Q: The target is chloramphenicol acetyltransferase from Gammaproteobacteria, an enzyme that inactivates the antibiotic chloramphenicol: MDVIDEAYIGKGDTHIKDGVWLGMRAMIMPGVTIGEGAIVAANSVVTKDVEPYTIVGGSPAKLVKHRFDKPVVEELISMKIYDWPPEKFESLRRHLCDSDLSKLTRAITDYDKGL
The binder is a nanobody, numbered straight along the chain: QVQLQESGGGLVQAGGSLRLSCAASGNISSIDNVGWYRQAPGKERELVASIFYDGEIIYADSVKGRFTISRDNAKNTVYLQMNSLKPEDTAVYYCAAGKIKPLGGQGVYVVITIYWGQGTQVTVSS

Backbone model:
Amino acid sequence: MDVIDEAYIGKGDTHIKDGVWLGMRAMIMPGVTIGEGAIVAANSVVTKDVEPYTIVGGSPAKLVKHRFDKPVVEELISMKIYDWPPEKFESLRRHLCDSDLSKLTRAITDYDKGL
Amino acid sequence: QVQLQESGGGLVQAGGSLRLSCAASGNISSIDNVGWYRQAPGKERELVASIFYDGEIIYADSVKGRFTISRDNAKNTVYLQMNSLKPEDTAVYYCAAGKIKPLGGQGVYVVITIYWGQGTQVTVSS
Repeated sequence: MDVIDEAYIGKGDTHIKDGVWLGMRAMIMPGVTIGEGAIVAANSVVTKDVEPYTIVGGSPAKLVKHRFDKPVVEELISMKIYDWPPEKFESLRRHLCDSDLSKLTRAITDYDKGL
Repeated sequence: QVQLQESGGGLVQAGGSLRLSCAASGNISSIDNVGWYRQAPGKERELVASIFYDGEIIYADSVKGRFTISRDNAKNTVYLQMNSLKPEDTAVYYCAAGKIKPLGGQGVYVVITIYWGQGTQVTVSS
């Protein structure tokens, strides 16, 4: 691989943030950032940045829906859940599919107390 | 190594047409797609259209229905036919060649641009 050739494109690398799900045969165009927790539908072609915790699809990919209401998204980002140690993340992962932040917060508290 | 030679830019009135050409030479078997990007003053470079080795084509929404990308494999040349041009299409247009890289074993791909042409100015007057 010739890393020097990539330095000539001027608009750096594609960035895929944590928690992103990329469907089968998805294609990501150069210079795109795919935000935390985003979902890219199968057979999609992503040509622009994808906002965190959104679902996009198509060619070119477009917003299909938001996974959560905006306050929930802001809280998930602030928790920095993908920076957790792997064992913590795996223990609490099932709660991340639930839009009820109070349940997630309680589960995190219980985990941190060793319960 | 791959060299890209752009041509066909110029000044045109709104509603008019231009055809850009991007001739590729060198180790062209090493590239998987050729596309056109454009950059207006003060703006970031954006994808206009791309054509892949397998014939798949992608357009930006802003040009869909007005621009057509095509390829002549015998000449190793990719064309961008630009019809119904608008003043907002004014930009430097760059030909770019890239490779498709698998993202692990997941059946997902990223496209990396590794060669750029020098750019050709397209100016659309009102």
Where does it sit?

A: On a patch of target loops: I4 to I16, L22 to P30, N43 to K48, and G58 with S59. The patch is rich in greasy side chains, notably M24, M27, M29 and P30, with the positively charged R25 among them. The binder's CDR3 does most of the work. Its G107, Y109 and V111 pair backbone to backbone with the target's R25, A26 and I28, while V108, Y109, V110 and V111 pack against the surface around them. F52 and I58 in CDR2 add greasy contacts, and D61 in the framework forms a salt bridge with K62. All of this, structures and outcomes alike, is computed from a model's view of the interface, not measured.

Q: Take E56W with G107M. In CDR2, E56 only grazes the target's S59; in CDR3, G107 offers just its backbone bond to R25. Is this design predicted to be the better binder here?

A: Yes, predicted better, so both substitutions enter the template. W56 now packs on M27 and V45, and M107 packs on M24 and R25 while keeping the backbone bond. The likely reason is that larger, greasier side chains suit a methionine-rich patch, though the two gains can't be separated.

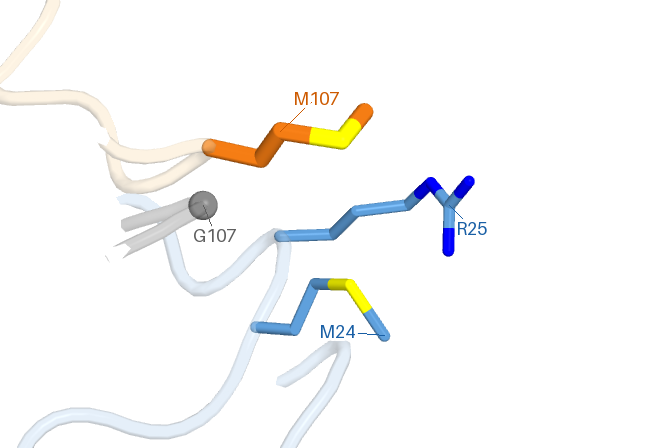
Close-up of G107M beside the target's M24 and R25, with the old side chain in gray, the new one in orange and the target in blue. In every panel, a dashed line is a polar contact in that particular model; a bond that most other predictions lack is treated as absent in the text.

Q: Next, M107Y with Y109I. M107 touches M24 and R25; Y109 packs on M27 and pairs through its backbone with A26 and I28. True or false: this pair is predicted to make the nanobody a weaker binder of the target.

A: True, and by a wide margin; the template stays. The model settles on no trustworthy pose, so there are no new contacts to read. One possible factor is that isoleucine lacks the aromatic ring Y109 lays against M27.

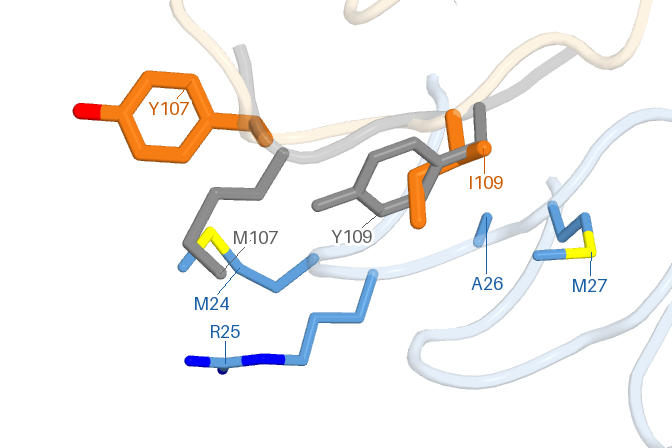
Close-up of M107Y and Y109I near the target's M24, R25, A26 and M27.

Q: How is predicted binding affected by N33Q with I100Y? N33, in CDR1, has only a faint contact with M29, and I100, in CDR3, packs on M27.

A: Negatively, and strongly. The template is unchanged. Again the pose is too uncertain to interpret. Both new side chains are bigger than the old ones, so crowding is a plausible cause, but nothing here shows which one matters.

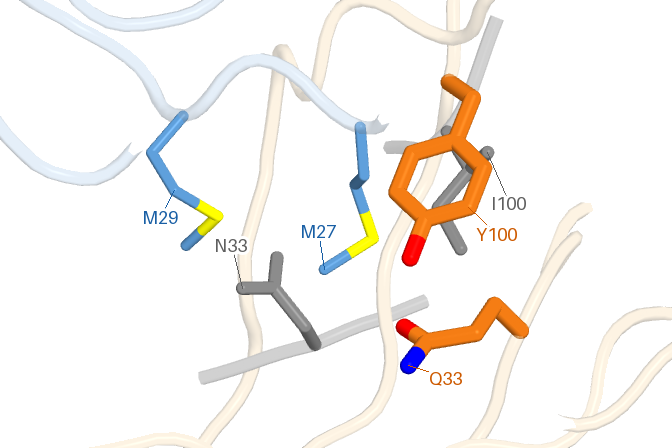
Close-up of N33Q and I100Y near the target's M27 and M29.

Q: M107G with I112T: keep or toss, binding-wise? M107 packs on M24 and R25 and holds the backbone bond to R25; I112, also in CDR3, packs on E6.

A: Either; predicted binding is about the same, and the template stands. G107 keeps the backbone bond but loses the side-chain packing, and T112 has only a slight contact with P30. Perhaps the methionine's packing was worth little, though an offsetting effect from I112T can't be excluded.

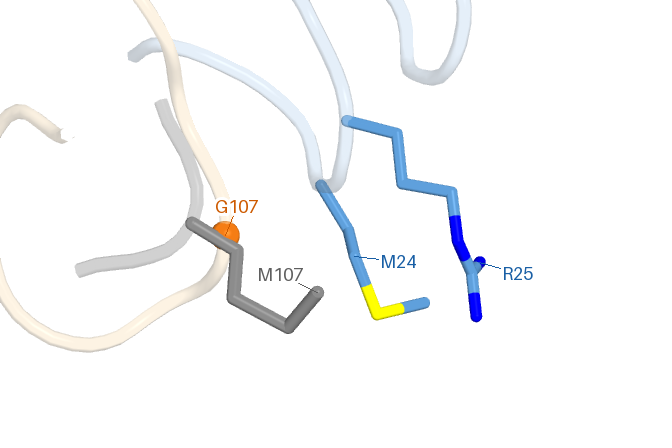
Close-up of M107G beside the target's M24 and R25.

Q: Now P102T with L103I, both in CDR3. P102 has no steady contact with the target, and L103 packs on I4. Is this design predicted to be the better binder?

A: No, predicted comparable, and the template is kept. T102 still finds no partner, and I103 still packs on I4, as expected from two greasy side chains of equal size. I100 loses its packing on M27, yet the prediction hardly moves.

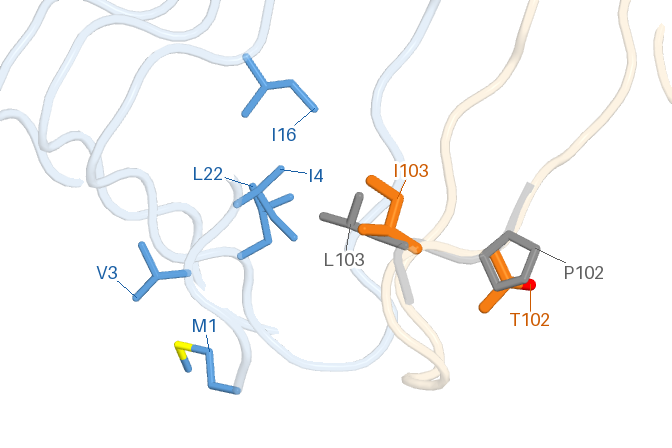
Close-up of P102T and L103I near the target's M1, V3, I4, I16 and L22.

Q: S50H with V111T. S50, in CDR2, lightly touches M29. V111 packs on M27, M29 and P30 and pairs through its backbone with I28. True or false: the result is predicted to be a weaker binder.

A: True, far weaker; the template holds. No pose is reliable enough to give contacts. Threonine is close to valine in size but more polar, which may suit this greasy spot poorly; the bulkier H50 could equally be to blame.

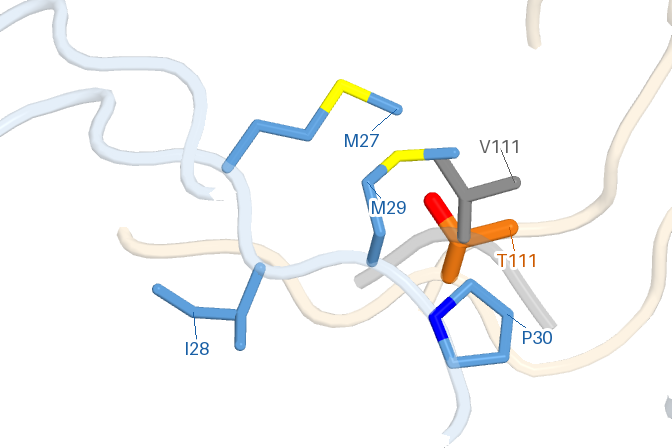
Close-up of V111T near the target's M27, I28, M29 and P30.

Q: And how does V108W with V111L affect predicted binding? V108 packs on L22 and A26, and V111 has the contacts just described.

A: Negatively, again by a large margin, so neither is carried forward. The pose is once more unreliable. Both replacements are greasy but larger than valine, so limited room is a reasonable guess.

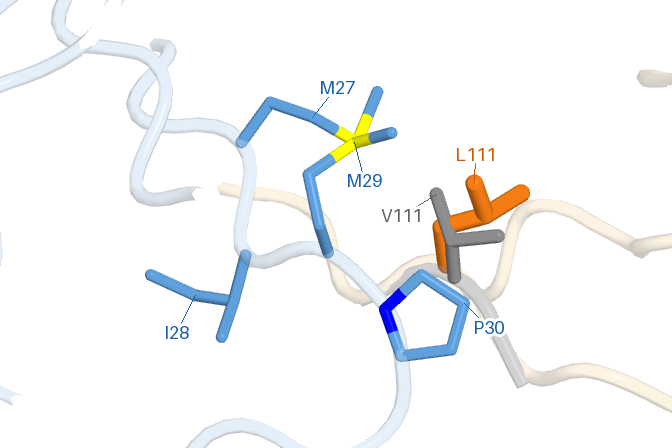
Close-up of V111L near the target's M27, I28, M29 and P30.

Q: G104S with M107D: keep or toss, binding-wise? G104, in CDR3, has no steady contact; M107 packs on M24 and R25 and holds the backbone bond to R25.

A: Keep; predicted binding improves, and both join the template. S104 packs on D5. D107 keeps the backbone bond and the packing on M24, and adds a salt bridge to R25. Opposite charges meeting there is the likeliest reason, though S104 may contribute.

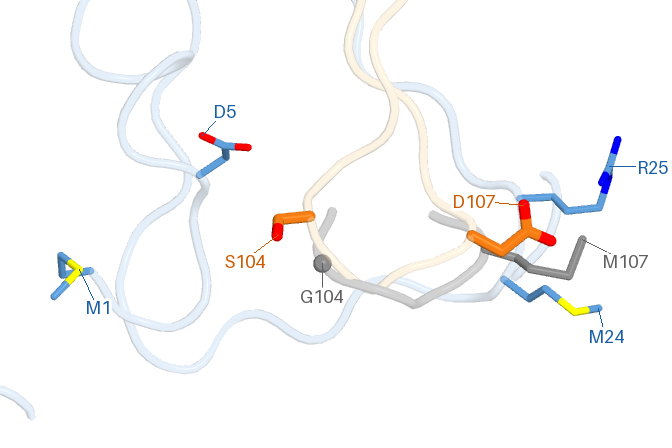
Close-up of G104S and M107D near the target's M1, D5, M24 and R25.

Q: P102Y with Y109W: P102 still touches nothing steadily, and Y109 packs on M27 while its backbone pairs with A26 and I28. Is this the better binder, by prediction?

A: No, predicted far worse, and the template remains. The model gives no dependable pose. Tryptophan keeps an aromatic ring but is larger and lacks tyrosine's hydroxyl, so an aromatic ring alone may not satisfy position 109. P102Y could also be responsible.

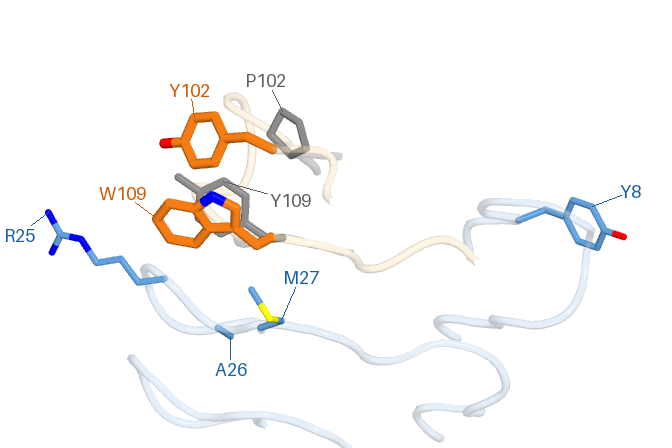
Close-up of P102Y and Y109W near the target's Y8, R25, A26 and M27.

Q: I100A with T113V. I100 packs on M27, and T113, near the end of CDR3, packs on P30. True or false: this is predicted to weaken the binder.

A: True, it becomes weaker, and the template stays. A100 is too short to hold a steady contact, while V113 still packs on P30. The lost contact is a tempting explanation, but it also vanished in the P102T and L103I design at no predicted cost, so the contacts don't settle the matter.

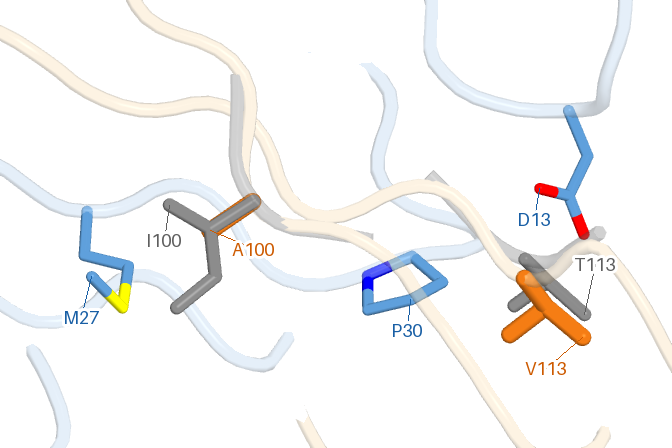
Close-up of I100A and T113V near the target's D13, M27 and P30.

Q: How is predicted binding affected by F52W with Y109L? F52, in CDR2, packs on M27 and M29; Y109 has its usual packing on M27 and backbone bonds to A26 and I28.

A: Negatively; the template is unchanged. Both new residues keep the contacts of the old ones, but D107 stops packing on M24 and T113 on P30. Leucine is greasy yet has neither ring nor hydroxyl, which may be part of the cost.

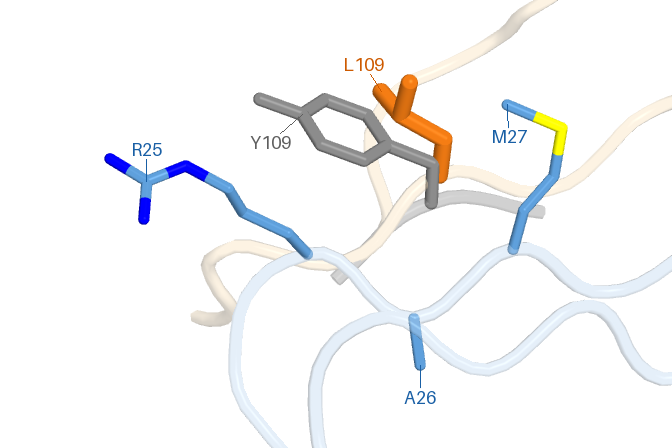
Close-up of Y109L near the target's R25, A26 and M27.

Q: S104K with T113M: keep or toss? S104 packs on D5, and T113 packs on P30.

A: Toss; predicted binding worsens, and the template stands. K104 packs on V3 instead and forms no salt bridge with the acidic D5. M113 stays on P30, and Y109 even gains packing on R25. The contacts don't explain the drop.

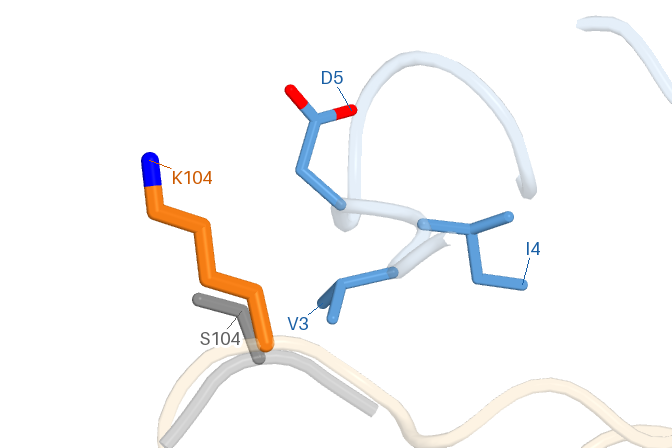
Close-up of S104K near the target's V3, I4 and D5.

Q: What about D107E with T113W? D107 packs on M24 and bonds to R25 through both its backbone and a salt bridge; T113 packs on P30. Is the variant predicted to be the better binder?

A: No, predicted worse; neither substitution is kept. E107 holds every one of those contacts, and W113 packs on M29 as well as P30. The whole pose shifts, and I58 picks up S59 and P60. On contacts alone this looks no poorer, so the reason stays open.

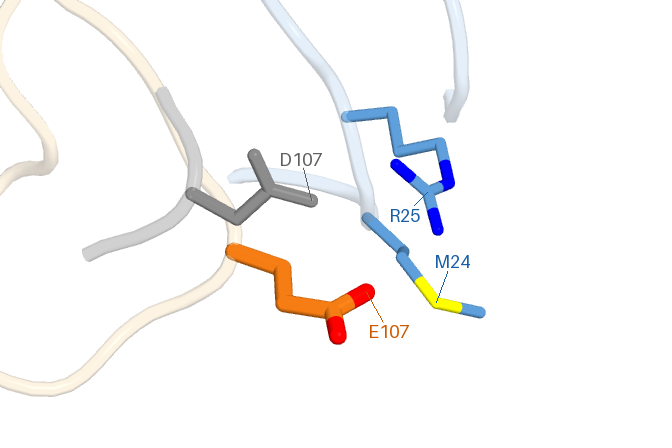
Close-up of D107E beside the target's M24 and R25.

Q: P102M with L103V. P102 has no steady partner, and L103 packs on D5 in this template. True or false: the binder is predicted to become weaker.

A: False; its predicted binding barely shifts, and the template is kept. M102 packs on M1 and its backbone pairs with D2 and I4, while V103 packs on E6 and I9. I100, K101 and Y109 also gain contacts with M1 or D2. Extra contacts at the target's very start seem to buy little, perhaps because a chain end tends to be flexible.

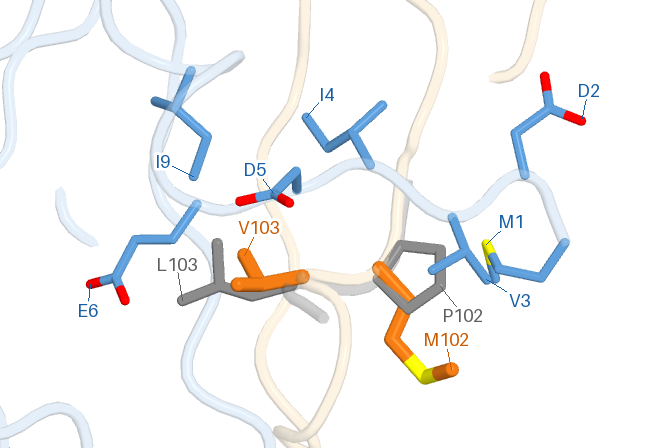
Close-up of P102M and L103V near the target's M1, D2, V3, I4, D5, E6 and I9.

Q: How does I58Q with I112Y affect predicted binding? I58, in CDR2, packs on V45; I112, in CDR3, packs on Y8.

A: Positively, and by a large margin; both enter the template. Q58's side chain hydrogen-bonds to the backbone of N43 and still packs on V45, while Y112 only brushes G10, K11, G12 and P30. The pose shifts too: E44 in the framework now forms a salt bridge with K48 instead of sitting near the like-charged D49 of the target. Glutamine's ability to hydrogen-bond probably helps, but the share of each substitution is unknown.

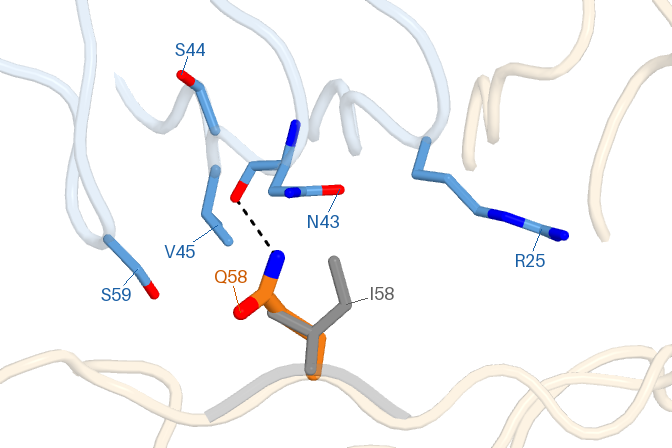
Close-up of I58Q near the target's R25, N43, S44, V45 and S59, with the old binder laid onto the new pose.

Q: L103W with Y109Q: keep or toss, binding-wise? L103 now only skims I16 and L22. Y109 packs on R25 and M27, hydrogen-bonds to R25 and pairs through its backbone with A26 and I28.

A: Toss; predicted binding worsens greatly, and the template stays. W103 does pack on I16 and L22, but Q109 merely brushes A26. The pose shifts, and V110 and V111 lose their packing on T14 and P30. Glutamine has no aromatic ring to replace tyrosine's, a likely contributor.

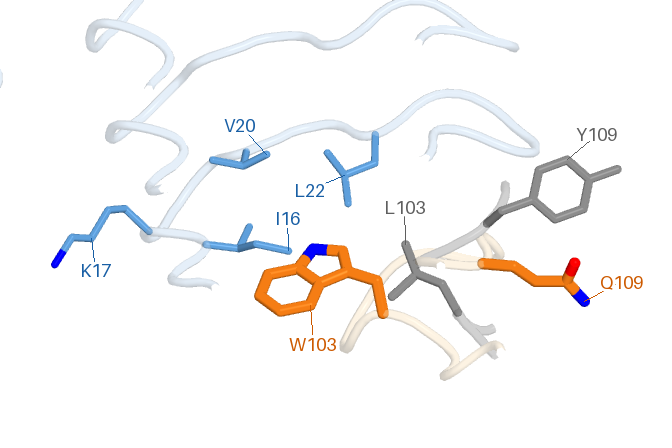
Close-up of L103W and Y109Q near the target's I16, K17, V20 and L22, with the old binder laid onto the new pose.

Q: L103A with V110I: L103 has that same slight contact, and V110 packs on T14. Is this predicted to be the better binder?

A: No, predicted comparable, so the template is unchanged. A103 loses its faint contact, I110 packs on I16 and I28 instead of T14, and D107 stops packing on M24. Trading one greasy side chain for a slightly larger one may simply balance the small losses.

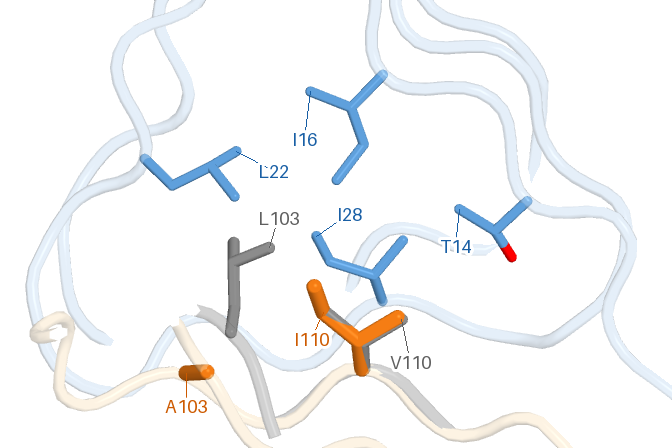
Close-up of L103A and V110I near the target's T14, I16, L22 and I28.

Q: Q58I with T113V. Q58 packs on V45 and hydrogen-bonds to N43's backbone; T113 now packs on I9. True or false: the binder is predicted to become weaker.

A: True, it becomes weaker; the template stands. I58 packs on S59 and P60, and V113 on P30. The pose shifts, and E44 loses its salt bridge with K48. An isoleucine side chain can't hydrogen-bond, which fits the loss, though T113V came with it.

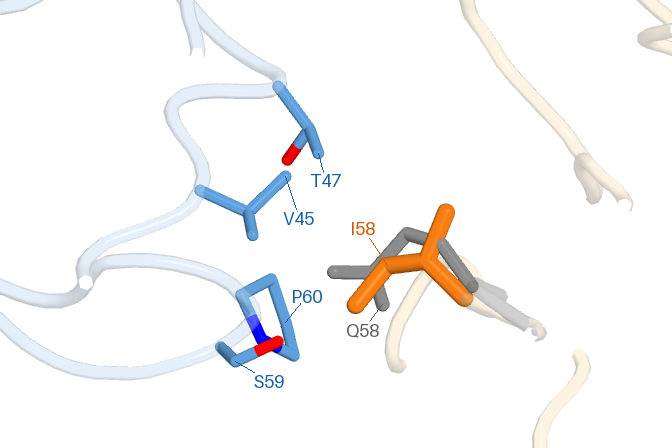
Close-up of Q58I near the target's V45, T47, S59 and P60, with the old binder laid onto the new pose.

Q: Which design ends up best?

A: The one carrying E56W, I58Q, G104S, G107D and I112Y, predicted to bind far better than the start, with moderate confidence in its interface: QVQLQESGGGLVQAGGSLRLSCAASGNISSIDNVGWYRQAPGKERELVASIFYDGWIQYADSVKGRFTISRDNAKNTVYLQMNSLKPEDTAVYYCAAGKIKPLSGQDVYVVYTIYWGQGTQVTVSS

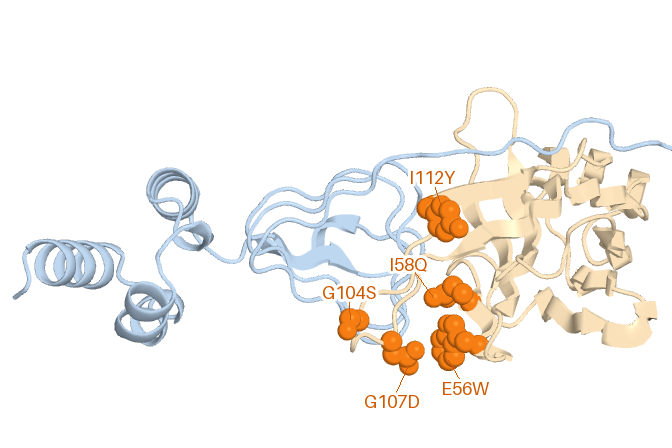
The whole final complex, target in pale blue and binder in pale orange, with the side chains that differ from the start as orange spheres.

Q: So what does this target want from a binder?

A: The predictions favor a CDR3 that lies along R25 to I28. Position 109 wants tyrosine: isoleucine, tryptophan, leucine and glutamine all come out worse, each alongside another change. V111 is best left alone, since threonine and leucine both accompany large losses, and V108W shares one of them. At 107, an acid facing R25 looks good, with aspartate the safer choice; glutamate makes the same contacts but appears only in a worse design.

In CDR2, a large aromatic at 56 and a hydrogen-bonding glutamine at 58 are favored. Q58 has support from both directions, though always with a partner substitution. T113 is best kept, as valine, methionine and tryptophan all appear in weaker designs. I100 is also safer kept, for reasons the contacts leave unclear. Position 103 is tolerant: isoleucine, valine and alanine change little.

What to avoid is disturbing the central CDR3 residues, or counting contacts as proof of gain: several designs add some and are still predicted no better.